# Designing a nanobody against a phage terminase small subunit

The target is a terminase small subunit from an unclassified tailed phage (Caudoviricetes), or possibly one domain of that protein. The binder is a 119-residue nanobody, numbered sequentially along its chain rather than by an antibody scheme.

Target sequence: MKFAAFQNPAVFELLNRLFVAQVPVKVAYKLSKIQKAVTVESERYQELRMKIVTKHGSKDEAGELIVDEAGNAKLEDGVIEALVEEMRELHDIEVALDNKIKLDDLEKVELSATDLSILEMLDILEE

Starting nanobody: QVQLVESGGGLVQPGGSLRLSCAASGFTLSDADMYWVRQAPGKGPEWLSHMNKDGSTIKYTDSVKGRFTISRDNAKNTLYLQMNSLKPDDTAVYYCVALFKTQLLDVYWGQGTQVTVSS

Folding the sequences together gives this model.
């Protein structure tokens, strides 16, 4: 899967919905391991993203990142291109999740076409 | 889910015109700073145009000034790049980019559309 997947809140919504679904215990075990692995990689993604923001964000005289009342980082026009290019490199990082599930394991779970697209994007389906 | 889909690329003769579209979904165009970026084979990205969130500030790089026009249609949630007087040097993949300046600072790229300017 690519780190770009973590920009989509529907990823976490789907995984949480699957984690609480009533499925056989062996399927629940796989889903638990998948959710844990996604959580670990999501935390790594957020840490790296905040390093990029902190690198390019404007600083006050004390060297602290300037953030407005809405919580937005202050960015000078001159840093935008480099910041966006670094974010693209971050989003293109690929990670392999060790655990996969069969679609048949989810036969009792109501899944939309969007849900299936998310499962394919995460690369956690096996045939 | 934020999604950007470019269209309108293709083959055009020198001196011709094309209009690129960027259909946005999962957000309203007026919530992001929008950019057009192109990348030719073997070259780094070139930042062509910027429209800020409220549309009050529009900027162009010198190589496209006077030939390219960024615009948007809020009712269709679509960003445009009108490209006139096209040259062989304009051959590239063209991307739209959305920048959200929230504390999370999110950046989204479209898949790109190929523009080829050739005789």

The site is mostly helical. Target residues V53, I80, L83, V84 and M87 offer a hydrophobic surface, with Q7, R49, E81, E85 and R88 around it and a loop running from G71 to L75 nearby. The starting nanobody meets it with CDR3 and framework residues such as P45, W47 and W109, while its K59 forms a salt bridge with target D77.

Every structure and effect described here comes from computational prediction, not from measurement. Each candidate is built on and compared with the reference, meaning the best design up to that point. All substitutions are in the nanobody.

## The flanks of CDR3 and target Q7

The first candidate is V97L, at the base of CDR3, where the valine only grazes target V84. Once V97L is made, the predicted interaction weakens, so the starting design remains the reference. The leucine does pack against V84, and the nanobody picks up other contacts, including a hydrogen bond from its Q39 to target R88 and a salt bridge from its D106 to target R49. These gains do not explain the loss, and they show that more contacts need not mean a better design.

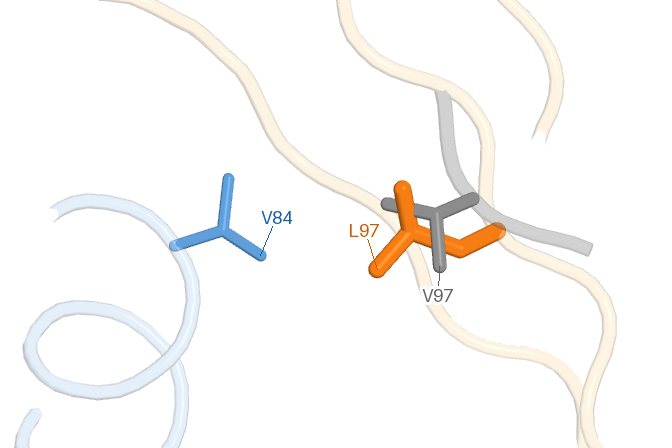
V97L beside target V84, with the old side chain in gray, the new one in orange and the target in blue. These views use one predicted model apiece and draw its polar contacts as dashes; some don't hold up in repeat predictions, and the text doesn't count them.

K101I+D106F changes two charged CDR3 residues. K101 lightly brushes target N72 and I80, and D106 does the same at Q7. Against the reference, this pair likely loses on binding by a wide margin. No reliable bound arrangement emerges. Placing hydrophobic groups at the polar rim of the site may be unfavorable, but neither substitution can be blamed individually.

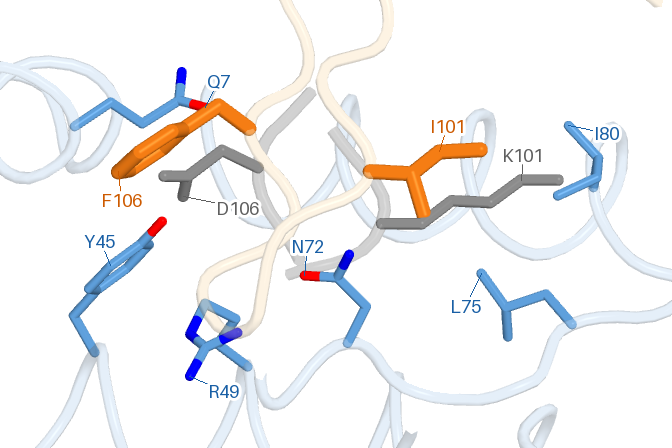
K101I+D106F with target Q7, Y45, R49, N72, L75 and I80.

K101N+Y108W replaces the same lysine along with Y108, which lies against target Q7. Under this pair, predicted affinity hardly moves, and neither substitution is kept. N101 rests on target N72 and hydrogen-bonds to it through the backbone, also bonding to the backbone of A73. W108 still covers Q7. Both seem tolerated, although opposing effects could be cancelling out.

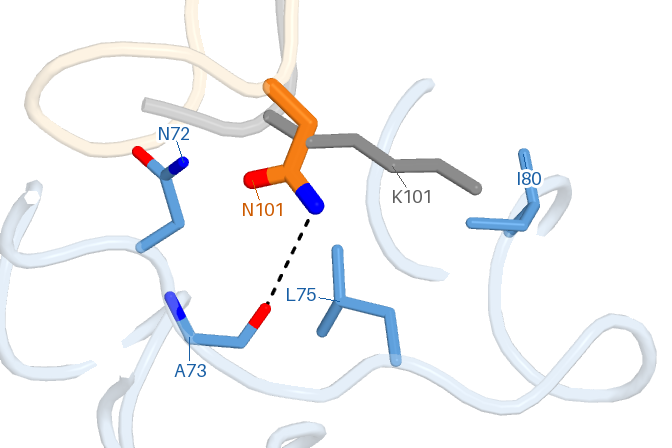
K101N near target N72, A73, L75 and I80.

Y108E puts an acid in place of the ring that rests on target Q7. The predicted verdict is a large loss. The model cannot place the nanobody with any certainty. A flat ring can lie along a glutamine side chain, whereas glutamate offers less surface and a charge that is costly to shield from water.

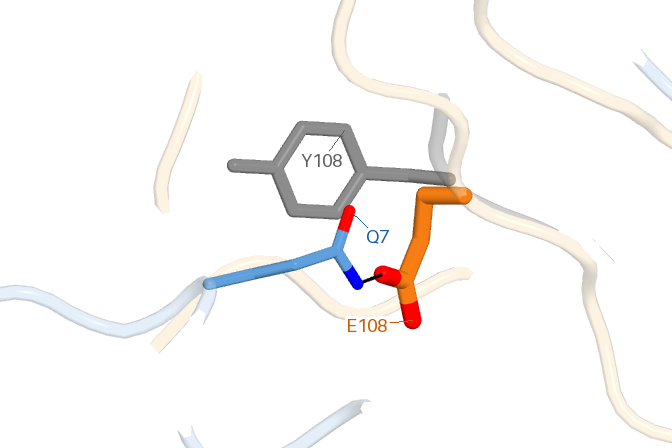
Y108E next to target Q7.

Y108K gives that same Q7-facing position a positive charge. The expected consequence is much weaker binding. K108 makes only glancing contact with Q7, and nanobody L104 stops packing on target R49, although D106 gains a hydrogen bond to Q7. Since both charges fare badly, the missing ring is a likelier cause than the sign of the charge.

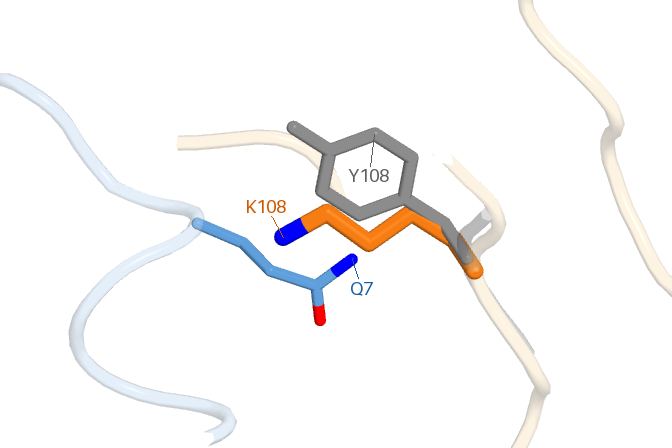
Y108K next to target Q7.

D106S shortens and neutralizes the aspartate at the fringe of target Q7. With D106S in place, the nanobody plausibly binds about as well as before, and the reference is unchanged. Serine is just as marginal at Q7. Nanobody Q103 gains a backbone hydrogen bond to target R49, while Q1 loses its bond to target N8. In this setting, the negative charge appears dispensable.

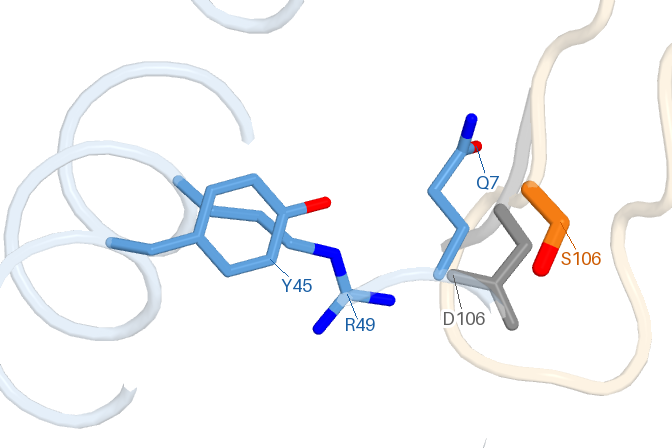
D106S with target Q7, Y45 and R49.

## CDR3 between the N72 loop and the V84 helix

L104N+V107P alters two residues already in the interface. L104 packs on target R49 and makes a backbone hydrogen bond to it. V107 sits on target V84 and M87, with a backbone hydrogen bond to Q7. Once both substitutions are made, the predicted interaction strengthens, and this candidate becomes the reference.

N104 packs against target V53 and N72, with hydrogen bonds involving the backbone at N72 and A73. P107 keeps the valine's contacts and also reaches H91. Nearby, nanobody D106 bonds to Q7 and L99 settles on V84. Asparagine plausibly suits the exposed backbone of the target loop, and proline may stiffen CDR3 in a useful shape, but their contributions cannot be separated.

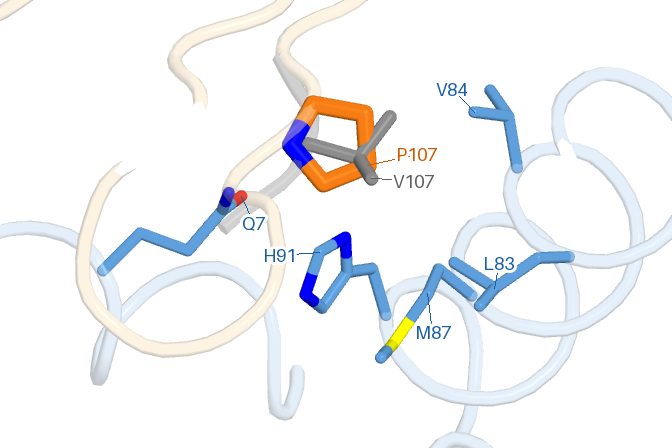
V107P among target Q7, L83, V84, M87 and H91.

Y108S acts on a tyrosine that now both packs on target Q7 and hydrogen-bonds to its backbone. Against the new reference, Y108S likely loses heavily on binding. The prediction yields no dependable complex. Serine keeps a hydroxyl but has neither the reach nor the surface of tyrosine, which again points to the ring.

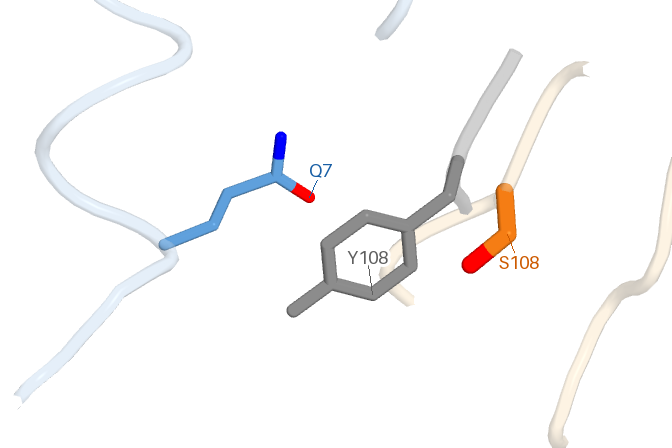
Y108S next to target Q7.

N104H+Y108I replaces the asparagine engaging target V53, N72 and A73, together with the tyrosine on Q7. Under this pair, predicted affinity falls sharply. H104 lies against R49 and makes a backbone hydrogen bond there, giving up the bonds to the target loop. I108 still packs on Q7, but the bond from nanobody L105 to R49 and the one from Q1 to N8 disappear. Losing the loop contacts, the ring or both could be responsible.

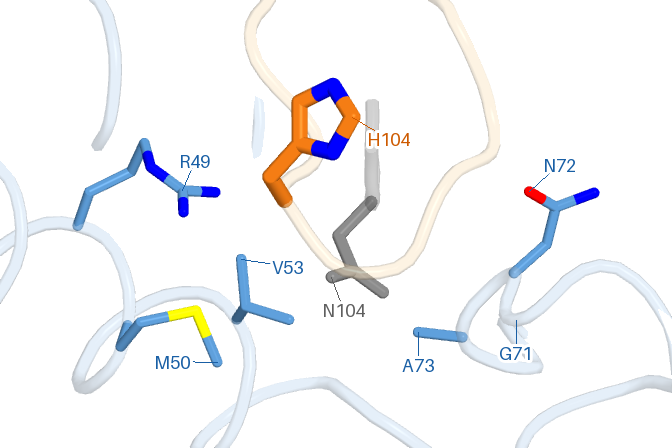
N104H with target R49, M50, V53 and the loop residues G71, N72 and A73.

Y108F removes only the hydroxyl from the tyrosine that packs and hydrogen-bonds at target Q7. The computed verdict is a gain, and F108 joins the reference. The ring stays on Q7 without the hydrogen bond. Nanobody L105 now also packs on target I80, while Q39 loses its bond to R88. The hydroxyl seems unnecessary, and removing it may let CDR3 seat more comfortably.

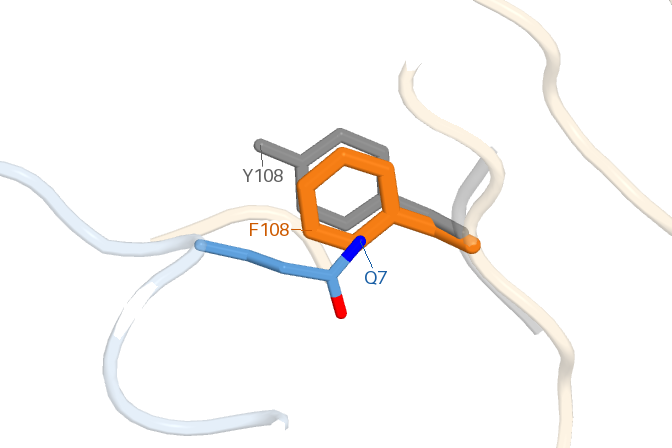
Y108F next to target Q7.

P107G strips the side chain from the proline that touches target V84, M87 and H91 and makes a backbone hydrogen bond to Q7. The predicted consequence is far weaker binding. No convincing binding mode is found. Glycine would leave that hydrophobic spot unfilled and make the loop more flexible, and either could be costly.

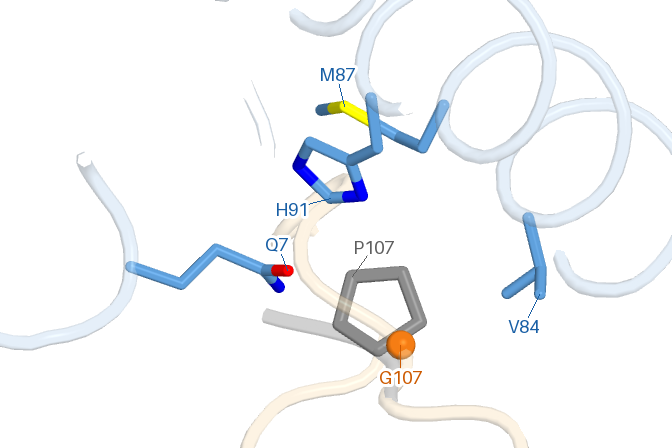
The P107G variant laid onto the earlier design's pose, with target Q7, V84, M87 and H91.

P107L puts a longer hydrophobic side chain on the same spot, where proline meets target V84, M87 and H91. With P107L in place, the nanobody plausibly binds much worse. Its placement on the target is again uncertain. The starting valine fitted here, so proline's ring is not essential for docking. Leucine may simply reach too far for the space available.

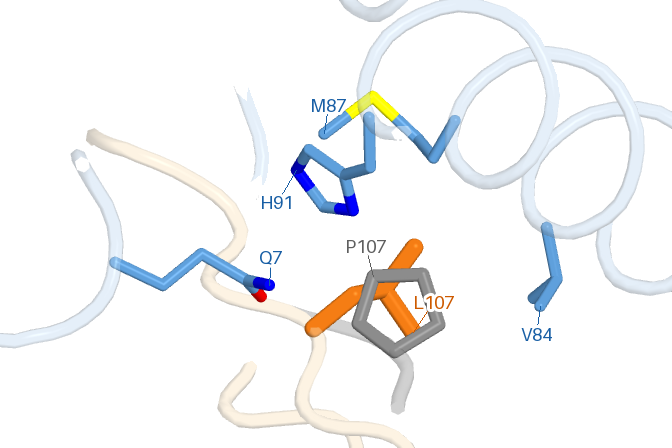
P107L with target Q7, V84, M87 and H91.

## The L75, I80 and L83 patch and its surroundings

L105W enlarges a residue that packs on target L75, I80 and L83 and makes a backbone hydrogen bond to R49. Once L105W is made, the modelled interaction grows stronger, and the substitution is carried forward. W105 keeps all of that packing and hydrogen-bonds to the backbone of target A73. A backbone bond to R49 now comes from nanobody N104, which leaves V53. Tryptophan probably suits a hydrophobic patch edged by exposed backbone, because it combines a broad ring with an NH donor.

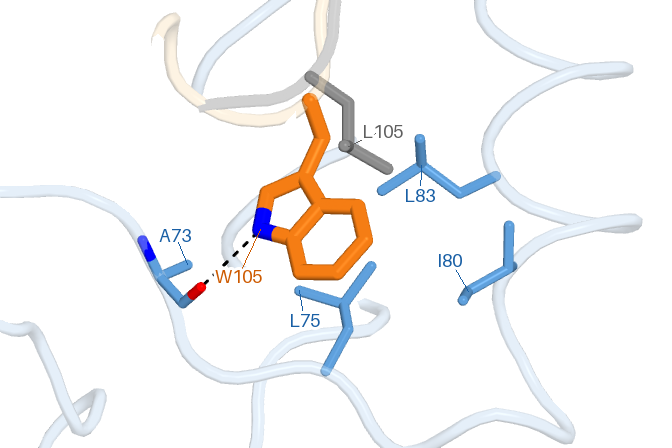
L105W against target A73, L75, I80 and L83.

N104I+W105I replaces the asparagine that bonds to target R49, N72 and A73, and the tryptophan that covers L75, I80 and L83 while bonding to A73. Against the reference, the pair likely loses a great deal of binding. I104 only packs on R49. I105 keeps L75 and L83 and makes a backbone bond to R49, but misses I80. Isoleucine side chains cannot hydrogen-bond, and both links to A73 vanish. That and the reduced packing probably explain the drop, though each substitution's share is unknown.

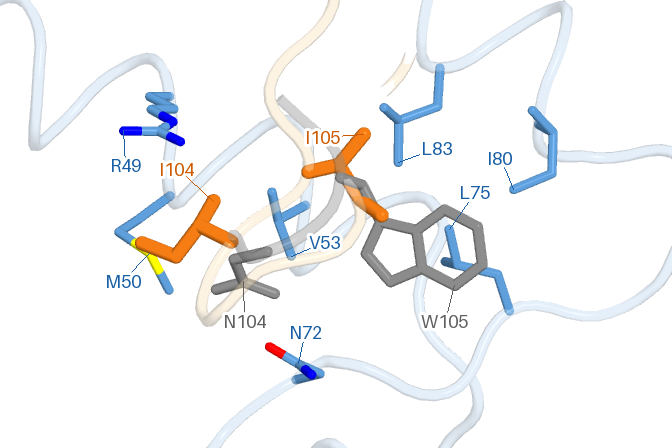
N104I+W105I with target R49, V53, N72, L75, I80 and L83.

P107W brings a large ring to the position where proline contacts target V84, M87 and H91. Under P107W, expected affinity moves steeply downward. The model finds no trustworthy way to dock it. Taken with the glycine and leucine results, this suggests a snug space that needs a compact side chain.

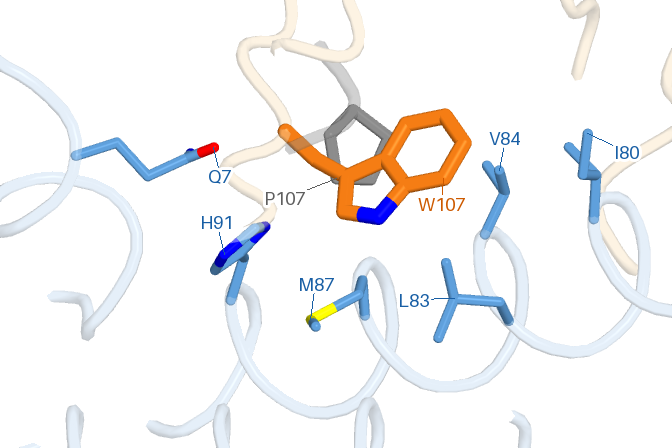
P107W with target Q7, I80, L83, V84, M87 and H91.

D106K reverses the charge of an aspartate that now hydrogen-bonds to target Q7. The predicted verdict is a loss, and D106 stays. Lysine gives up that bond and only skims Q7 and R49. Neutral serine was tolerated in the starting design, so the trouble may be a long, positive side chain near R49, in addition to the lost bond.

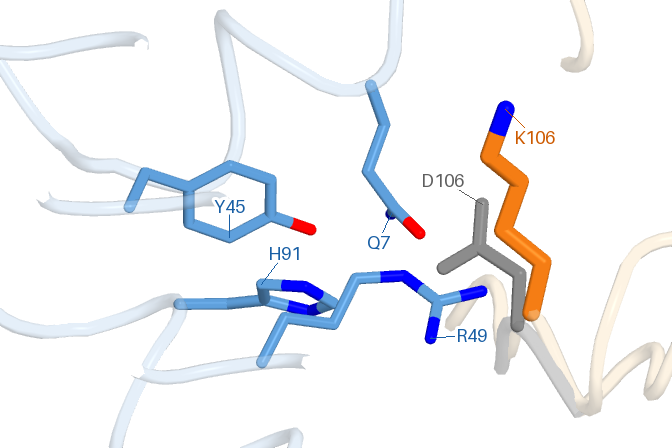
D106K with target Q7, Y45, R49 and H91.

## What the target wants

The best design carries L104N+L105W+V107P+Y108F. It is predicted to bind far better than the starting nanobody, and its interface is modelled with confidence.

Final nanobody: QVQLVESGGGLVQPGGSLRLSCAASGFTLSDADMYWVRQAPGKGPEWLSHMNKDGSTIKYTDSVKGRFTISRDNAKNTLYLQMNSLKPDDTAVYYCVALFKTQNWDPFWGQGTQVTVSS

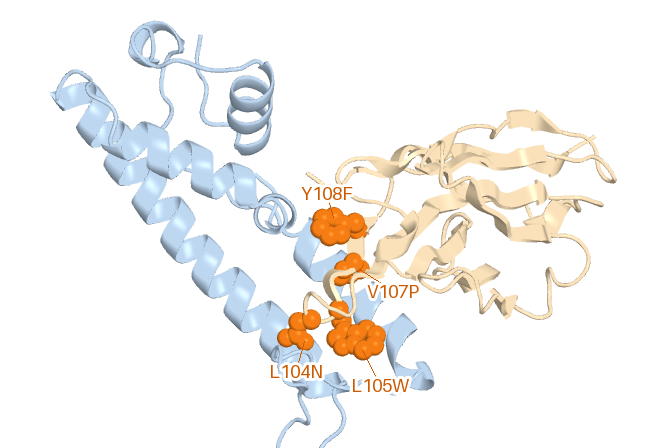
The final complex, with the target in pale blue, the nanobody in pale orange and the side chains that differ from the start as orange spheres.

The predictions favor an interface carried by nanobody positions 104 to 108. Framework residues P45, W47 and W109 support it along the target helix bearing E81, V84, E85 and R88, and backbone hydrogen bonds tie CDR3 to target Q7, R49 and N72.

At 105, they favor tryptophan, which covers target L75, I80 and L83 and bonds to A73. At 107, they favor a compact hydrophobic residue against V84 and M87, with proline in the best design and valine workable. At 108, they favor an aromatic ring on Q7, with phenylalanine ahead of tyrosine. Asparagine at 104 appears to suit the target loop, though it is never tested alone, and 106 accepts a short polar side chain such as aspartate or serine.

The predictions argue against glycine, leucine or tryptophan at 107, charged or small residues at 108, lysine at 106 and leucine at 97. They also discourage adding hydrophobic residues indiscriminately, since each part of this site seems to call for a particular size and shape.